# Reading the interface of a minibinder against a histidine phosphatase

The starting design was a 66-residue minibinder that sat against a histidine phosphatase family protein from Bacillales, holding on mainly through a strand and its C-terminal helix.

Target sequence: MKNIYLIRHCKAEGQEPEASLTCEGEHQAKELAKLLSSYSISLVITSPYKRAVDTIRSYCDLSHIPCITDARLQERVLSSVPMTDWMDKLRETYLDLDLAYEGGESSNEAMRRGMQVIEELQHRPECNAALITHGALMSLILKAYDPAFGFEEWLNLSNPDVYQIAIEEHKTTVSRIIAHKKNQLGQGES

Starting binder sequence: GRIGEDAEIDFEELSPEIVRVTYTKNGEVLYDMSIYAQYLPGLEQLAEEKDVAGVEEALRILEPMQ

Backbone model:
């Protein structure tokens, strides 16, 4: 049995690779470390982006477990060129999974690189691992397990967000763990 | 600049690729974040049109695109 804790980074200052966590994000990271201490995690793999590394840094320091970076956990690249209609284009990538814009990757391309990390974990000895990533890539990994996970589900993810992917020989179960406190209240609700 | 009675959006180029966006409504800063410059033209168009609802929708979507 393999338990994978898929984690979206805490609240950040921006989109660029070097964007820091906000002050609120730093507080969230400390609270996240307390929560994760209950799951017997023995390996952490994180996006190399600063906000992802800093999300898990407190936990890694406290637990003294191996913490490595993997570029395949970086955020989904939508495009490298200016787009005035980017909102419609973004939504379309959840409907046509092979759609790719100039300089970007399709949903299937991003999903595939995220799933490669999970597939490789199946061959490792660690029973409990954490993967720290970003909103779009998290949603596409989750979509691989539940095809109904789409644009609205992505929009309702929180910072941070934690899903447990429990993989058994003949069954995979996906459960939202931290979910719903702020983002159930903030994004389109309450 | 001002886009509504109590709404103001400002853009600061940090680099050719990154723009800081600050959005204030009713004297409160609701968004203060850096975004990729490729999303700027769509946001500037909404701001020029003084489309407060459109600006707020775009920012709400841009924030989780981290």
């Amino acid at each position: 049995m393999k338990n994978i804790y898929l984690i979206r980074h805490c609240k950040a200052e921006g989109q660029e690779p070097e964007a820091s966590l906000t002050c609120e994000g730093e507080h969230q990271a400390k609270e996240l470390a307390k929560l994760l201490s209950s799951y017997s995690i023995s390996l952490v793999i994180t996006s190399p982006y600063k906000r992802a590394v800093d999300t898990i840094r407190s936990y890694c320091d406290l637990s003294h477990i191996p913490c490595i970076t993997d570029a395949r956990l970086q955020e989904r690249v939508l495009s490298s060129v200016p787009m005035t209609d980017w909102m419609d284009k973004l939504r379309e990538t959840y409907l046509d999974l092979d759609l790719a814009y100039e300089g970007g990757e399709s949903s299937n391309e991003a999903m595939r690189r995220g799933m490669q990390v999970i597939e490789e974990l199946q061959h490792r000895p660690e029973c409990n691992a954490a993967l720290i990533t970003h909103g779009a890539l998290m949603s596409l990994i989750l979509k691989a397990y539940d095809p109904a996970f789409g644009f609205e589900e992505w929009l309702n993810l929180s910072n941070p967000d934690v899903y447990q992917i429990a993989i058994e020989e003949h069954k995979t179960t996906v459960s939202r763990i931290i979910a719903h406190k702020k983002n159930q209240l903030g994004q389109g609700e309450s | 600049g001002r886009i509504g009675e109590d709404a103001e959006i400002d853009f600061e180029e940090l680099s050719p690729e990154i723009v800081r966006v600050t959005y204030t409504k009713n004297g409160e800063v609701l968004y203060d974040m850096s975004i990729y410059a490729q999303y700027l033209p769509g946001l500037e168009q909404l701001a020029e049109e003084k489309d407060v609802a459109g600006v707020e929708e775009a920012l709400r979507i841009l924030e989780p695109m981290q």

The binder's fourth strand, through Ser34, Ile35 and Tyr36, ran along the target loop from Glu13 to Gln15 and reached the neighbouring Glu16. Its second helix laid Ala58, Ile61, Leu62 and Met65 against a hydrophobic surface around the target's Trp86, Met87 and Trp154. At the end of the binder, Pro64 and Gln66 reached a polar site lined by the target's Arg8, His9, Arg51 and His134.

All structures and outcomes here were computed, and none was measured. Each variant was made from the current lead and compared with it.

## 1. L62F

With L62F, predicted affinity was much lower, and the starting design remained the lead. In the binder's second helix, Leu62 had rested against target Trp86 while its backbone hydrogen-bonded to target Gln15. Phenylalanine kept the tryptophan contact but lost that bond. Binder Ala58 also lost touch with target Trp86, and binder Met65 with target Leu90. The larger, flat ring probably disturbed the seating of the helix.

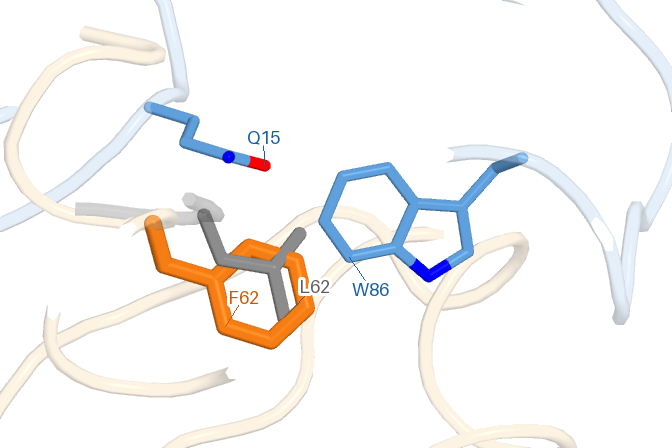
L62F beside target Gln15 and Trp86, with the old side chain in gray, the new one in orange and target residues in blue. Each close-up shows one of several predicted models, with close polar atoms joined by dashes; the text counts only contacts that most of the models share.

## 2. M33Y

M33Y left predicted affinity about the same and was not kept. Met33, on the binder's fourth strand, had only grazed target Glu13, and tyrosine did little more, brushing Glu13 and Gly14. Elsewhere, binder Gln66 lost its hydrogen bond to the backbone of target Ala12 without an evident penalty.

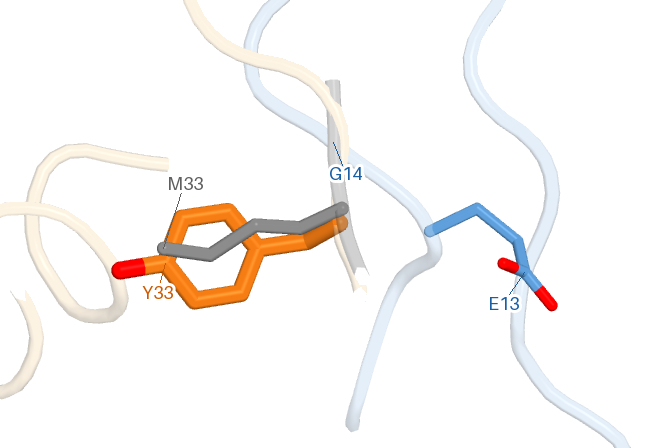
M33Y shown with target Glu13 and Gly14.

## 3. E63D

The change E63D made no appreciable difference to predicted binding, so the lead kept Glu63. Either acid at this position in the second helix formed a salt bridge with target Lys11, which suggests that the pairing could tolerate a shorter side chain. Binder Gln66 meanwhile traded packing against target Gly14 for packing against His9.

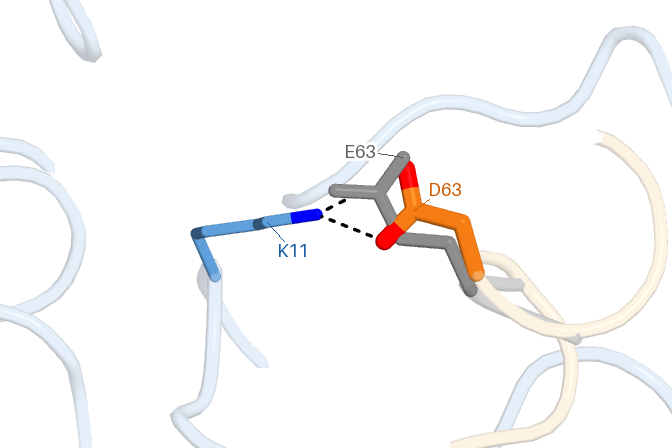
E63D next to target Lys11.

## 4. Q66I

Q66I was predicted to boost binding, and this variant became the current lead. The binder's terminal glutamine had lain against target Ala12, Gly14 and Gln15. Its side chain hydrogen-bonded to the Ala12 backbone, and its own backbone to target His9, Arg51 and His134. Isoleucine retained only the backbone bonds to His9 and Arg51 and the packing against Ala12 and Gly14.

Other contacts disappeared too: binder Ala58 with target Trp86, binder Met65 with target Leu90, and the bond from the binder's Leu62 backbone to target Gln15. These losses do not explain the improvement. A branched, nonpolar side chain may be less costly to bury here than a flexible amide, but that is conjecture.

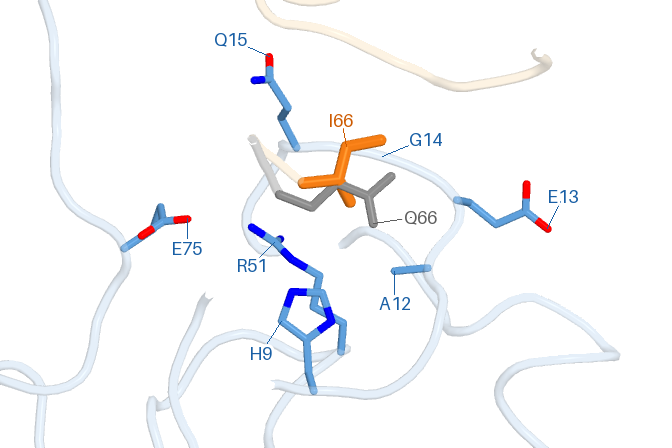
Q66I among target His9, Ala12, Glu13, Gly14, Gln15, Arg51 and Glu75.

## 5. Q45H

Predicted affinity held level with Q45H, and the change was dropped. Gln45, in the binder's first helix, had made only marginal contact with target Thr84, and histidine found no consistent partner. There appeared to be little to lose this far toward the rim.

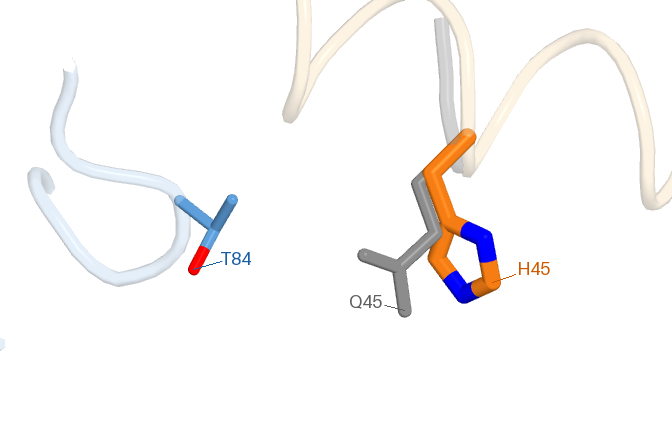
Q45H shown with target Thr84.

## 6. Y36V

Y36V was predicted to diminish binding, so the lead kept its tyrosine. On the binder's fourth strand, Tyr36 had covered target Gln15 and Glu16, bonding to Gln15 through both its backbone and its side chain. Valine preserved the backbone bond and packing against Gln15, but lost the side-chain bond and the Glu16 contact.

Binder Ser34 also lost its side-chain bond to the backbone of target Glu13, although binder Met65 regained target Leu90. Valine generally suits a strand, so the likelier problem was that it was too small to cover this stretch of the target loop.

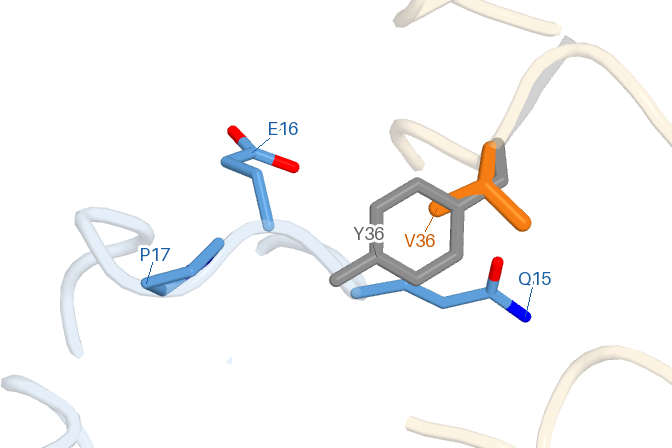
Y36V alongside target Gln15, Glu16 and Pro17.

## 7. P64Q

Predicted affinity was higher with P64Q, which joined Q66I in the current lead. Near the end of the binder's second helix, Pro64 had touched target Trp154 and made a backbone hydrogen bond to target Arg8. Glutamine kept both interactions, leaned against target Leu155, and hydrogen-bonded to the backbones of target Trp154, Leu155 and Leu157.

Proline has no hydrogen-bond donor, whereas a glutamine amide can engage the backbone groups left exposed where a target helix ends. That plausibly contributed to the gain, although the wider interface also shifted. Binder Tyr39 gained a backbone bond to target Trp86, binder Ala58 returned to that tryptophan, and binder Leu62 recovered its bond to target Gln15. In exchange, binder Ile61 lost target Phe151 and binder Met65 lost target Trp86.

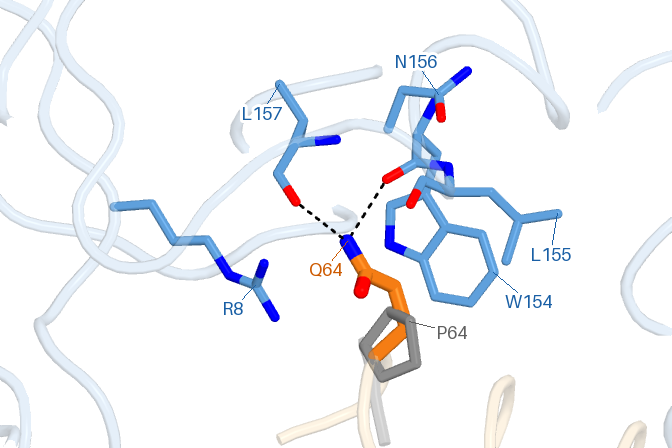
P64Q with target Arg8, Trp154, Leu155, Asn156 and Leu157.

## 8. Q64N

Shortening the new side chain with Q64N left predicted affinity essentially unchanged, and Gln64 stayed. Asparagine still lay against target Trp154 and Leu155 and bonded to the Trp154 backbone. It gave up the bonds to target Leu155 and Leu157 but added a side-chain bond to target Arg8. Either amide seemed able to find useful partners here.

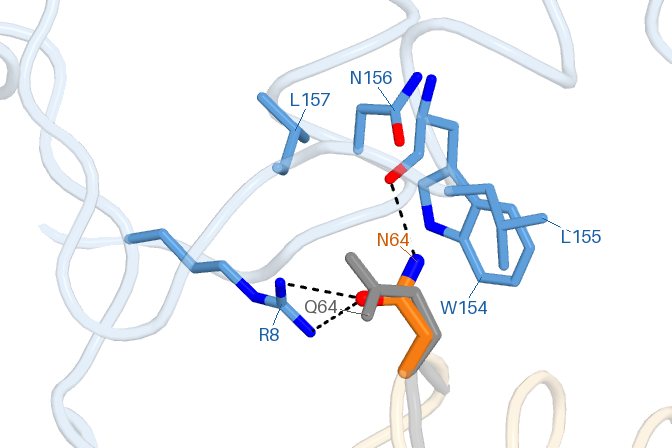
Q64N with target Arg8 and the stretch from Trp154 to Leu157.

## 9. S34R

S34R was predicted neither to boost nor to diminish binding, and was not carried forward. Binder Ser34 had paired its backbone with those of target Glu13 and Gln15, while its hydroxyl bonded to the Glu13 backbone and to Glu16. Arginine kept the backbone pairing and replaced the hydroxyl bonds with packing and salt bridges to both glutamates.

However, binder Arg20 lost its own salt bridge to target Glu13, and binder Tyr39 lost its bond to target Trp86. The new charge may largely have taken over an existing role.

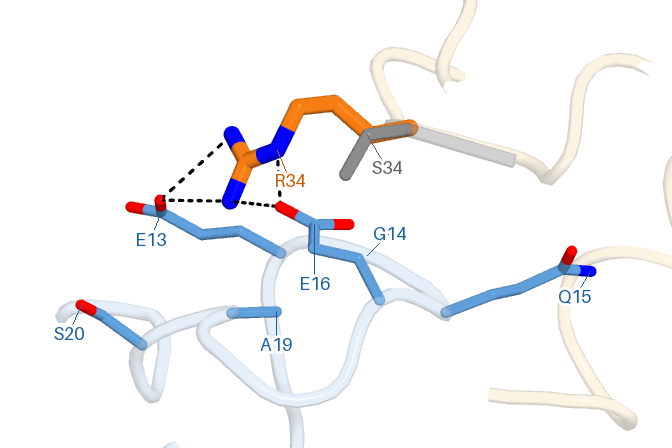
S34R beside target Glu13, Gly14, Gln15, Glu16, Ala19 and Ser20.

## 10. E63D

Made in the lead that now carried Gln64 and Ile66, E63D again gave about the same predicted affinity and was left out. In this background, binder Glu63 only skimmed target Arg8 and Lys11. Aspartate restored the Lys11 salt bridge, and binder Met65 regained target Trp86. The ion pair may have been worth little because water competes well for charged groups.

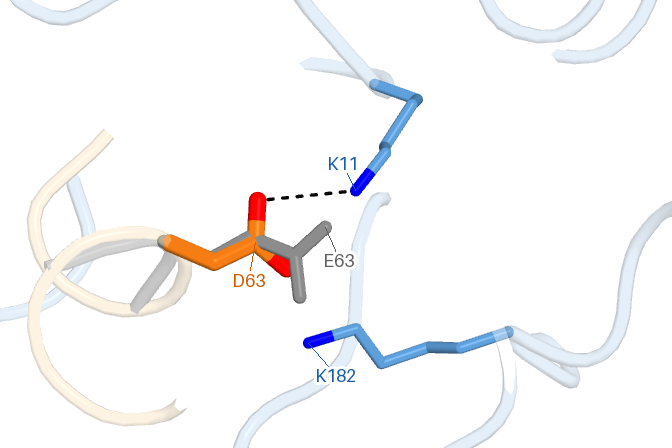
E63D shown with target Lys11 and Lys182.

## 11. A58V

A58V had no clear effect on predicted binding, and the lead retained alanine. In the binder's second helix, Ala58 had touched target Trp86 and Met87, whereas valine touched only Met87. Binder Gln38 gained contacts with target Ser79 and Pro82, and binder Ile61 with target Leu155. Against that, binder Tyr39 lost its packing against target Gln15 and its bond to Trp86, and binder Glu57 lost a salt bridge to target Arg91. The gains and losses may have cancelled.

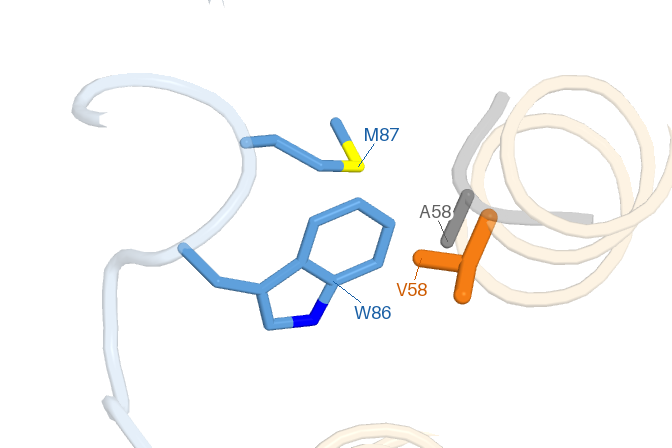
A58V next to target Trp86 and Met87.

## 12. I61M

With I61M, predicted affinity stayed close to that of the lead, which kept Ile61. From the second helix, isoleucine had contacted target Trp86, Met87 and Trp154, and the longer methionine also reached Leu90 and Phe151. Binder Arg60 gained a hydrogen bond to target Asn156 and binder Met65 met target Leu90, while binder Tyr39 lost target Gln15. The broader coverage brought no evident benefit, perhaps because a flexible methionine costs more to hold still.

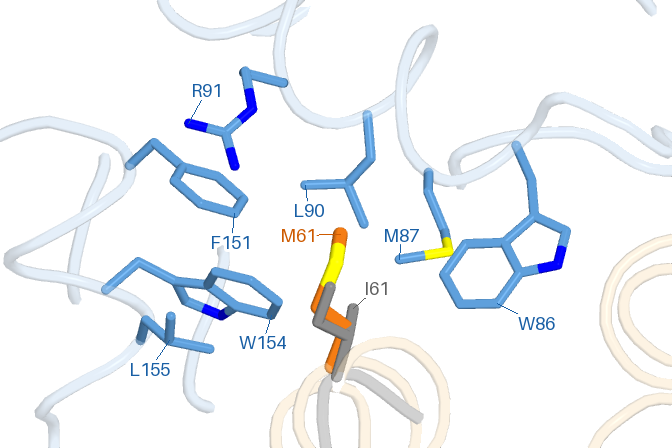
I61M among target Trp86, Met87, Leu90, Arg91, Phe151, Trp154 and Leu155.

## 13. P41L

P41L was neutral for predicted binding and was set aside. Pro41, in the binder's first helix, had been in glancing contact with target Pro82 and Thr84. Leucine settled against Thr84, and binder Gln38 picked up a hydrogen bond to target Ser79 and packing against Pro82. These additions were apparently too peripheral to matter much.

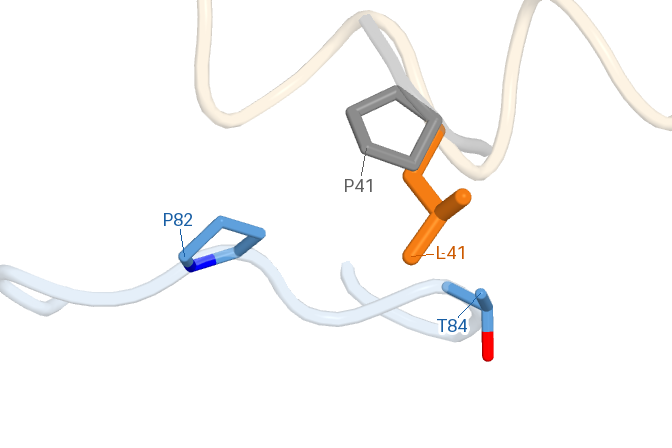
P41L near target Pro82 and Thr84.

## 14. Y36F

Removing a hydroxyl with Y36F left predicted affinity about where it was, and Tyr36 remained in the lead. Phenylalanine lost the side-chain bond to the target's Gln15 backbone, but kept its own backbone bond, still covered target Gln15 and Glu16, and reached Pro17. Binder Met65 also regained target Trp86. Taken with Y36V, this suggests that the ring mattered more than the hydroxyl.

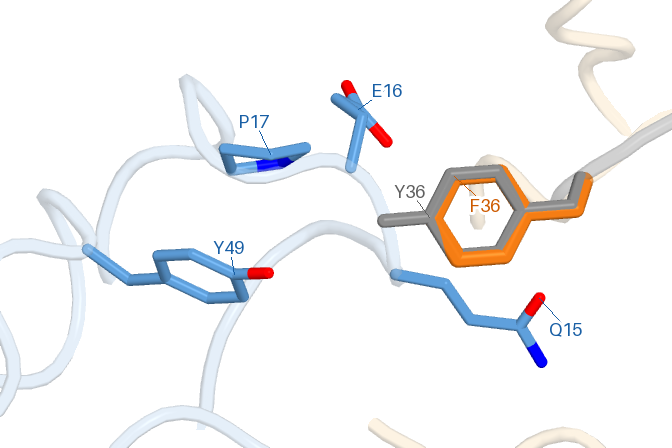
Y36F alongside target Gln15, Glu16, Pro17 and Tyr49.

## 15. E57K

The charge reversal E57K produced no real shift in predicted affinity and was not adopted. Glu57, in the binder's second helix, had formed a salt bridge with target Arg91, and lysine put a positive charge near that arginine instead. The contacts alone would have suggested a penalty, so this pairing probably contributed little.

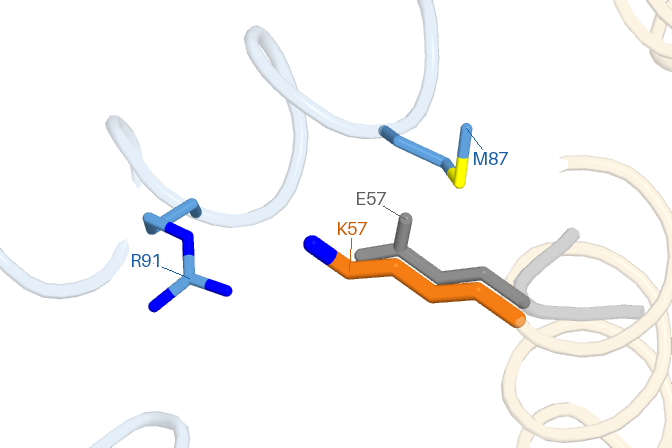
E57K with target Met87 and Arg91.

## 16. S34K

Predicted affinity was about the same with S34K, and the binder kept Ser34. Lysine preserved the strand's backbone pairing, lay along target Glu13, Gly14 and Glu16, and formed a salt bridge with Glu16. As with arginine, the serine's hydroxyl bonds were lost, along with the bridge from binder Arg20 to target Glu13. This again looked like an even exchange.

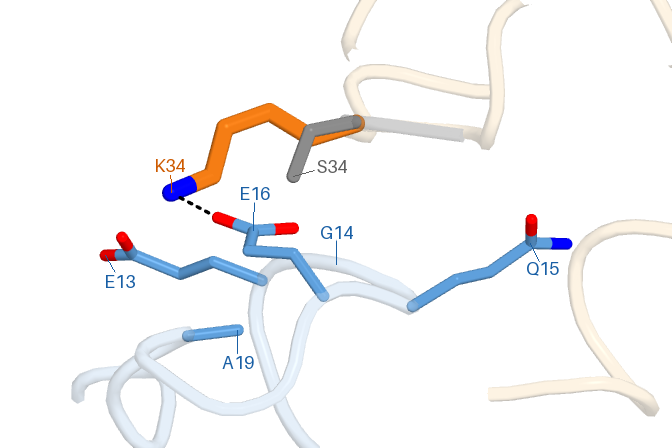
S34K beside target Glu13, Gly14, Gln15, Glu16 and Ala19.

## The final design and what the target wants

The best design carried P64Q and Q66I. Its predicted affinity was much higher than that of the starting design, and its interface was modelled with confidence.

Final binder sequence: GRIGEDAEIDFEELSPEIVRVTYTKNGEVLYDMSIYAQYLPGLEQLAEEKDVAGVEEALRILEQMI

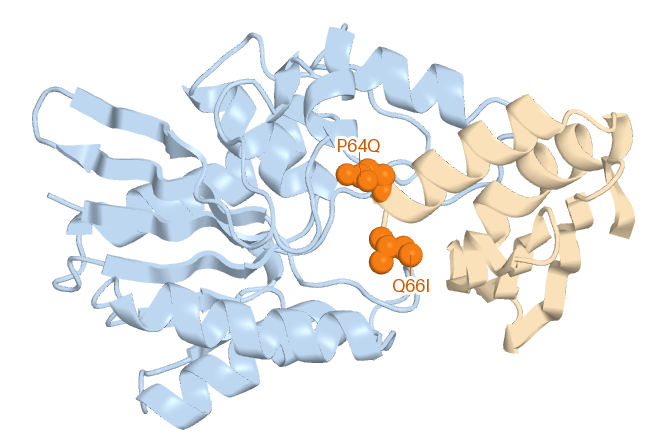
The whole final complex, with the target in pale blue, the binder in pale orange and the side chains that differ from the start as orange spheres.

The predictions favored a binder that engaged three regions. Along the target loop from Glu13 to Glu16, binder position 34 supplied backbone pairing, with serine, arginine and lysine faring alike, while position 36 did best with an aromatic ring. On the hydrophobic surface around target Trp86 and Trp154, leucine was preferred to phenylalanine at binder position 62, while position 58 accepted alanine or valine and position 61 isoleucine or methionine. At the binder's C-terminus, the predictions favored an amide at position 64, able to bond to the target backbone around Trp154, and isoleucine over glutamine at position 66, with its backbone still bonded to target His9 and Arg51.

The changes to avoid, on these predictions, were a bulky ring at binder position 62 and a small branched residue in place of the ring at 36. Changes at the rim (33, 41 and 45) and rearranged salt bridges (34, 57 and 63) made little difference, so an added contact alone was a poor guide to higher predicted affinity.